# Substitutions in a minibinder against response regulator Rcp1

A loop proline of the bacterial response regulator Rcp1 lay at the heart of the modelled binding site, among hydrophobic side chains and exposed backbone groups. A 74-residue minibinder covered this surface mainly with its β-strands. All structures and effects on binding described here came from computational prediction, not from laboratory measurement.

Target sequence: MPNSKRPIVILIADDDAEDRMLIHEALDESRLKNQIQFVENGEELMDYLHNRGKYSKREEYPTPGLILLDLNMPKKDGREALKEIKSDDHLRLIPIVVLTTSKAEEDILRTYDLGVSSFITKPVTFSALVDVMKTLSKYWFEIVELPPTQ

Starting binder: ELRYRQFFLPVDENRLLAIVVIYKNGRAVVRLFLFELEDGVLFLEKEEELEGAENMSFDEAVKEGIRRAKEEYQ

Each design was compared with the baseline, meaning the best design up to that point. Substitutions always refer to the binder.

## Leu2Phe + Leu37Thr + Glu38Asn

The Leu2Phe + Leu37Thr + Glu38Asn design was predicted to bind worse. In the baseline, Leu2 lay against target Lys86 and Ser87, Leu37 met target Phe126 and Met133, and Glu38 formed a salt bridge with target Lys5. The variant could not be placed reliably, so lost charge pairing and hydrophobic contact were only possible explanations.

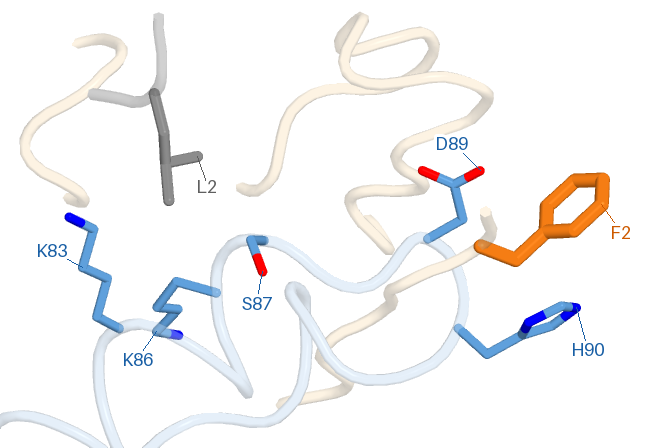
Leu2Phe overlaid on the earlier pose near target Lys86 and Ser87, with the old side chain gray, the new one orange and target residues blue. In every panel, a dashed line is a polar contact in that particular model; the description keeps to bonds found in a majority of the models.

## Tyr4Phe + Ala18Val + Leu42Ile

Tyr4Phe + Ala18Val + Leu42Ile was predicted to benefit binding and became the baseline. Phe4 kept its contacts with target Lys86, Leu114 and Gly115 but lost the hydrogen bond to the Leu114 backbone. Val18 stayed on target Pro95, while binder Phe8 lost contact with that proline. Ile42 preserved its backbone hydrogen bonds and additionally reached target Leu32. Closer hydrophobic packing may have helped, although no substitution was tested alone.

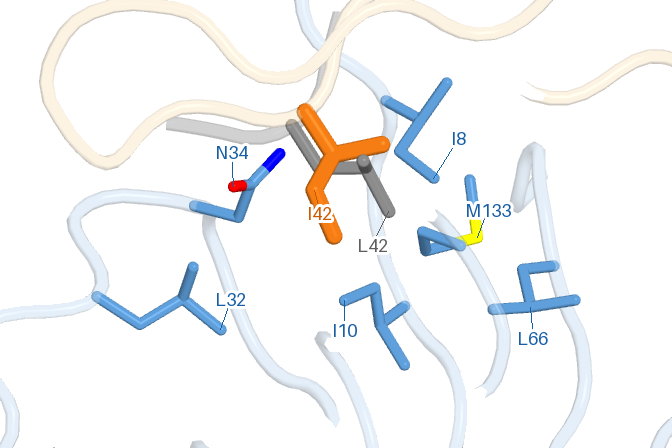
Leu42Ile with target Ile8, Leu32, Asn34 and Met133.

## Gln6Asn

With Gln6Asn, the binder ended up with weaker predicted binding. Gln6, in the first strand, had hydrogen-bonded through its side chain to the backbone of target Ile96, and through its own backbone to target Gly115 and Ser117. Asparagine carries the same amide on a shorter arm and may have fallen short of Ile96, though no dependable pose was available to confirm this.

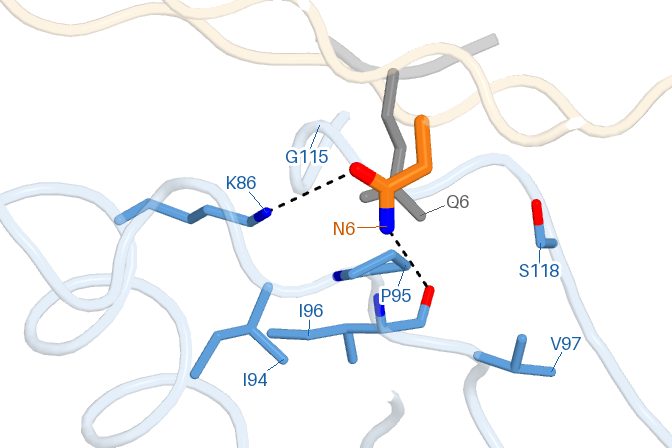
Gln6Asn with target Ile94, Pro95, Ile96 and Gly115.

## Phe33Lys

Introducing Phe33Lys improved the modelled grip on the target, and the substitution was kept. The third-strand phenylalanine had rested on target Leu93 and Pro95. Lysine retained both contacts and added a hydrogen bond to the Leu93 backbone. Its methylene chain probably stood in for the ring while its amine satisfied an exposed carbonyl.

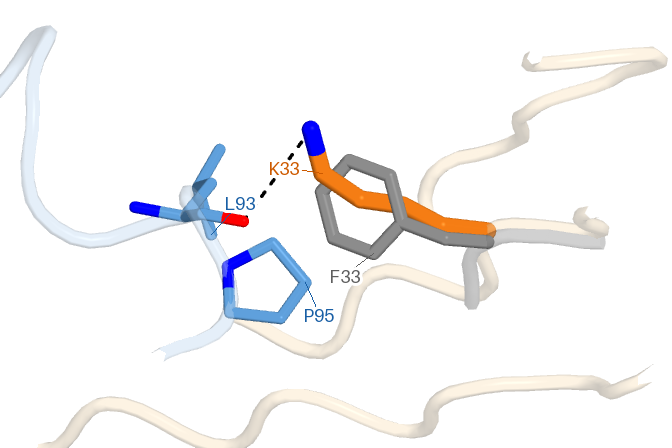
Phe33Lys with target Leu93 and Pro95.

## Phe43Ser

The Phe43Ser design was predicted to bind about as well as the baseline and was not adopted. In the fourth strand, serine still touched target Lys5 and Arg6 but no longer reached Pro7, suggesting that the ring contributed little against this largely polar segment.

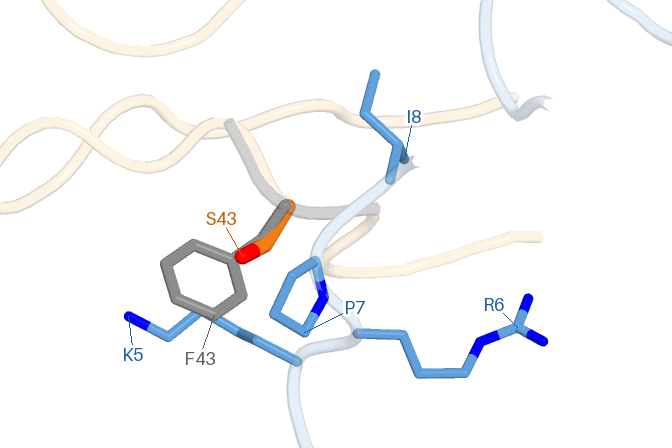
Phe43Ser with target Lys5, Arg6 and Pro7.

## Val20Thr + Lys24Tyr

Applied to the second strand, Val20Thr + Lys24Tyr was predicted to be beneficial, and both were carried forward. Threonine, similar in shape to valine, remained against target Leu93. Tyr24 gave up the lysine's hydrogen bond to the target Ser87 backbone and found no stable partner.

Elsewhere, binder Gln6 gained a hydrogen bond to the target Ile94 backbone and contact with Pro95, and binder Phe4 reached target Arg92. Contacts with target Leu82, Ser87 and Val116 were lost. The benefit may therefore have come indirectly, from a resettled first strand.

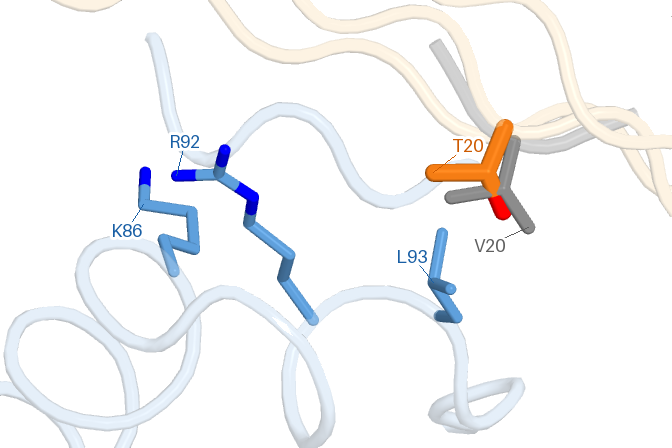
Val20Thr with target Lys86, Arg92 and Leu93.

## Lys33Ser + Leu37Ser + Glu45Leu

With Lys33Ser + Leu37Ser + Glu45Leu, predicted binding ended up far worse. Binder Lys33 had bonded to the target Leu93 backbone, Leu37 had grazed target Val130 and Met133, and Glu45 had lain against target Lys5. No reliable complex emerged. Serine was plausibly too short to replace the lysine, and leucine removed a negative charge beside a basic residue.

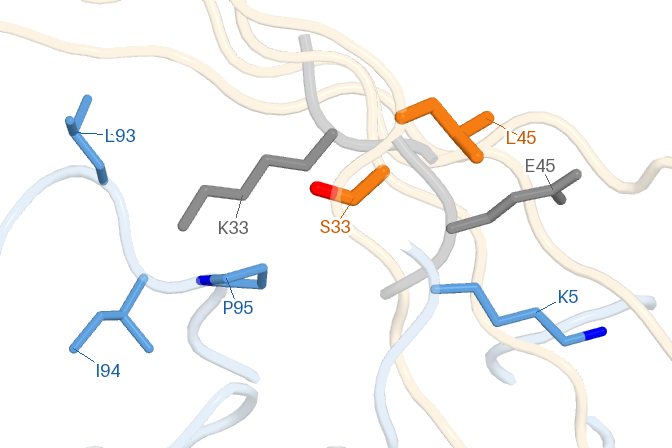
Lys33Ser and Glu45Leu overlaid on the earlier pose near target Lys5, Leu93 and Pro95.

## Gln6Phe + Gly40Phe + Ile66Thr

Adding Gln6Phe + Gly40Phe + Ile66Thr greatly loosened the computed grip and left the pose uncertain. Phenylalanine could not supply the Gln6 side chain's hydrogen bonds to target Ile94 and Ile96. A bulky residue at position 40 may have distorted the loop that paired with the backbone of target Lys33, while threonine offered target Val144 a less hydrophobic partner than Ile66. Their separate effects were unresolved.

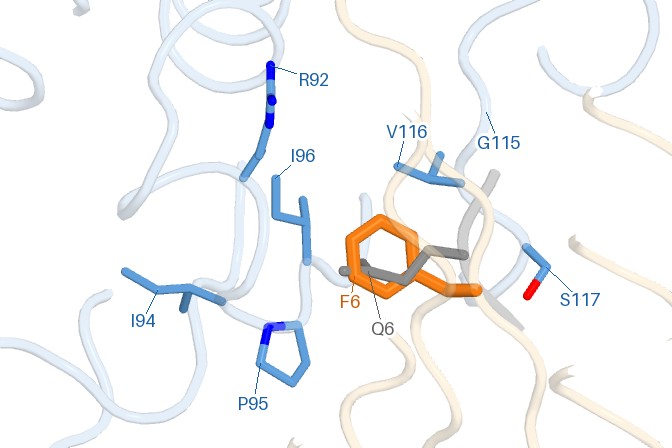
Gln6Phe overlaid on the earlier pose near target Ile94, Pro95, Ile96 and Gly115.

## Phe8Tyr + Pro10Ser + Leu16Ala

The Phe8Tyr + Pro10Ser + Leu16Ala design was expected to bind worse. Tyr8 gained a hydrogen bond to the target Ile96 backbone but lost target Val97 and Val132, along with the backbone bond to Ser117. Ser10 retained only target Lys134, and Ala16 only target Met133. Binder Leu37 gained target Phe126, whereas Ile42 lost target Met133. The new contacts apparently did not repay the thinner hydrophobic packing.

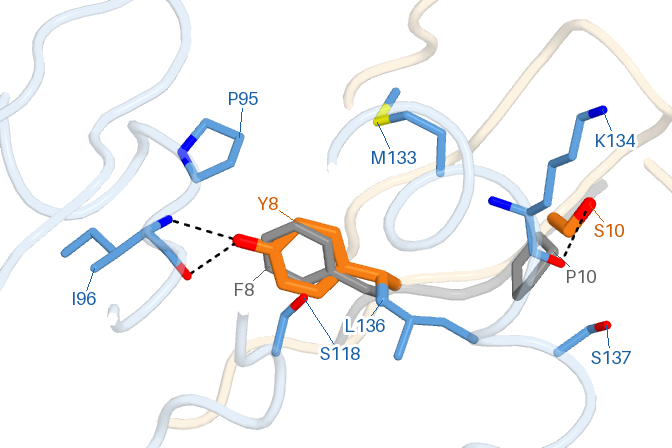
Phe8Tyr and Pro10Ser with target Pro95, Ile96, Lys134 and Leu136.

## Ile22Ala

Ile22Ala was predicted to favor binding and entered the baseline. Both side chains touched target Arg92 from the second strand, so the contacts did not explain the gain. The smaller residue may have left more room for the arginine.

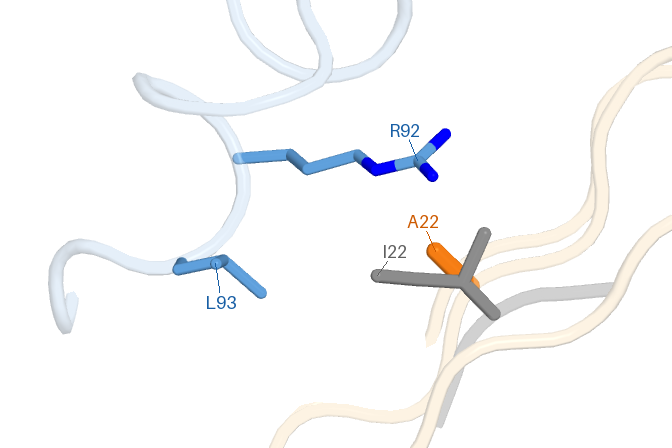
Ile22Ala with target Arg92 and Leu93.

## Arg5Pro + Asp12Pro + Leu44Phe

After Arg5Pro + Asp12Pro + Leu44Phe, modelled binding was far weaker. Arg5 had contacted target Gly115, Asp12 had brushed target Met133, and Leu44 had paired backbone to backbone with target Arg6. The variant had no trustworthy placement. Proline lacks an amide hydrogen and could have disrupted the first strand at position 5, but the other substitutions may also have contributed.

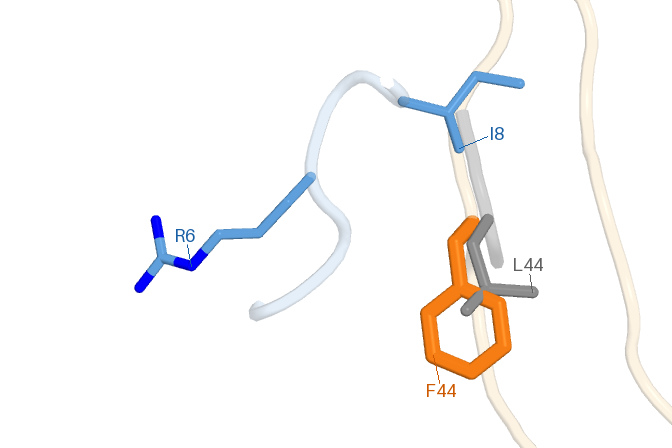
Leu44Phe with target Arg6 and Ile8.

## Asp39Ala

Placing Asp39Ala in the baseline sharply weakened the predicted grip, and no binding mode was clearly defined. Asp39 had made only marginal contact with target Lys33, too little to explain the loss. Aspartate often stabilizes turns, so it may have shaped the binder loop leading into the fourth strand.

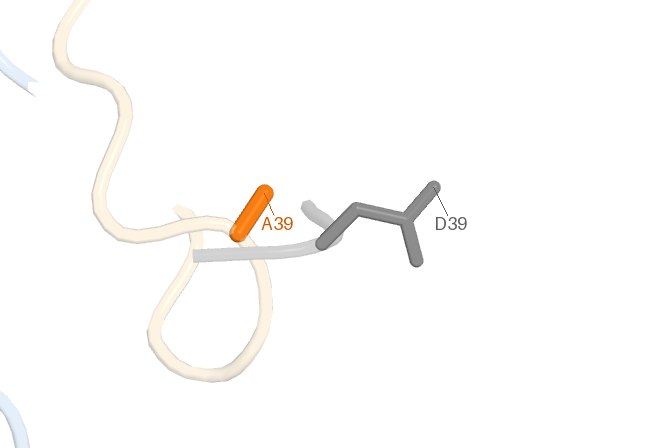
Asp39Ala overlaid on the earlier pose, with no target residue close enough to be drawn.

## Asn14Lys + Leu44Ile

The Asn14Lys + Leu44Ile design was predicted to bind far worse. Loop position 14 only skimmed target Met133 before and after. Ile44 kept the backbone pairing with target Arg6 and added contact with Ile8, while binder Leu16 and Gln74 gained target Val132 and Trp140, respectively. These contacts did not account for the decline.

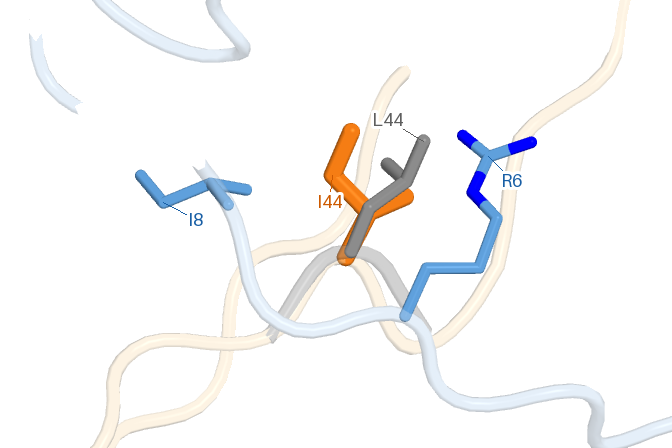
Leu44Ile with target Arg6 and Ile8.

## Lys70Ile

Lys70Ile was predicted to be strongly detrimental. Lys70, in the binder's helix, had no persistent target contact in the baseline, and the variant could not be positioned with confidence. The contacts thus offered no explanation, although replacing a charged helical residue with a β-branched hydrophobic one might have affected the binder's own fold.

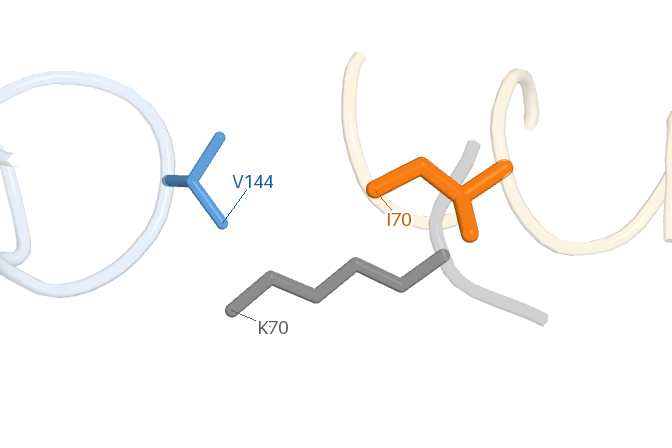
Lys70Ile overlaid on the earlier pose near target Val144.

## Arg31Met + Phe43Ser + Gln74Phe

With Arg31Met + Phe43Ser + Gln74Phe, predicted binding ended up stronger, and the design became the baseline. Met31 stayed on target Leu93, Ser43 kept target Lys5 but lost Arg6 and Pro7, and Phe74 did not maintain the glutamine's faint contact with target Trp140. Uncharged methionine may have suited the leucine better than arginine did. Phe43Ser had been neutral in an earlier background, but the source of this gain was not isolated.

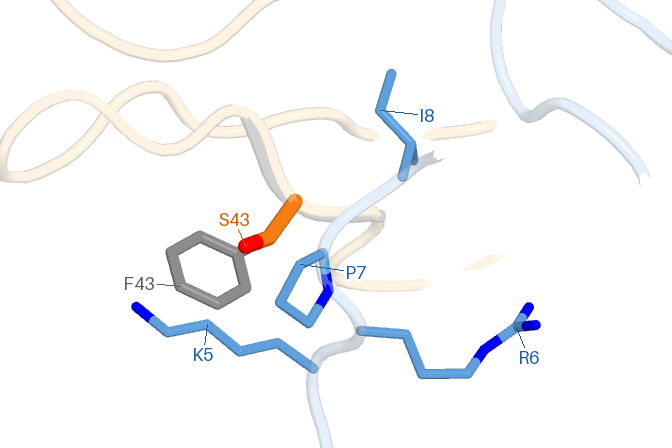
Phe43Ser with target Lys5, Arg6, Pro7 and Ile8.

## Phe8Leu

Grafting Phe8Leu onto the baseline loosened its modelled grip. Phe8 had nestled among target Pro95, Val97, Ser118 and Val132, with a backbone hydrogen bond to Ser117. Leucine made only glancing contacts, suggesting that hydrophobicity was insufficient without the ring's size and shape.

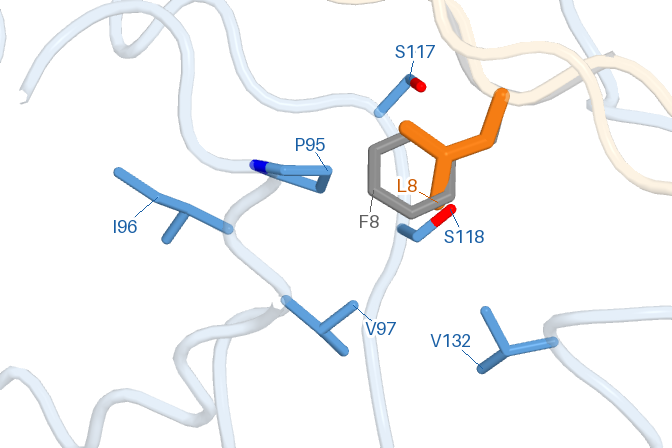
Phe8Leu with target Pro95, Val97, Ser118 and Val132.

## The resulting binder

The best design combined Tyr4Phe + Ala18Val + Val20Thr + Ile22Ala + Lys24Tyr + Arg31Met + Phe33Lys + Leu42Ile + Phe43Ser + Gln74Phe. It was predicted to bind far better than the starting binder, with a confidently modelled interface.

Final binder: ELRFRQFFLPVDENRLLVITVAYYNGRAVVMLKLFELEDGVISLEKEEELEGAENMSFDEAVKEGIRRAKEEYF

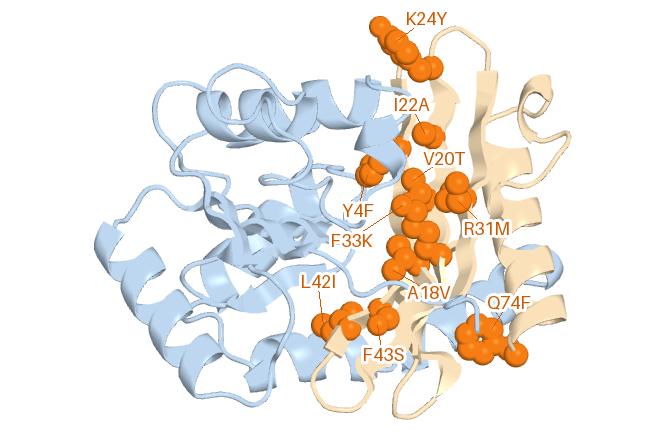
The final complex, with the target pale blue, the binder pale orange and side chains that differ from the start as orange spheres.

## What the predictions favored

Around target Pro95, the predictions favored hydrophobic packing combined with polar side chains long enough to reach the target backbone. Binder position 8 did best with phenylalanine, position 6 with glutamine bonded to target Ile94 and Ile96, and position 33 with lysine bonded to target Leu93. Alanine was preferred to isoleucine at position 22, beside target Arg92. Binder Phe4, Val18, Thr20 and Met31 completed this face, although each was supported only in combination.

Along the other edge, binder Gly40, Ile42 and Leu44 paired with the backbones of target Lys33, Ile8 and Arg6, respectively. Acidic binder residues 36 and 38 complemented target Lys5, and position 43 needed no ring. Hydrophobic binder Leu9 and Ile66 covered target Trp140.

The predictions argued directly against shortening binder Gln6, shrinking Phe8 to leucine, and making Asp39Ala or Lys70Ile, even though those last positions had little target contact when tested. Less directly, they disfavored combinations that put proline in the first strand, added bulk at Gly40, or trimmed hydrophobic side chains facing target Val132 and Met133.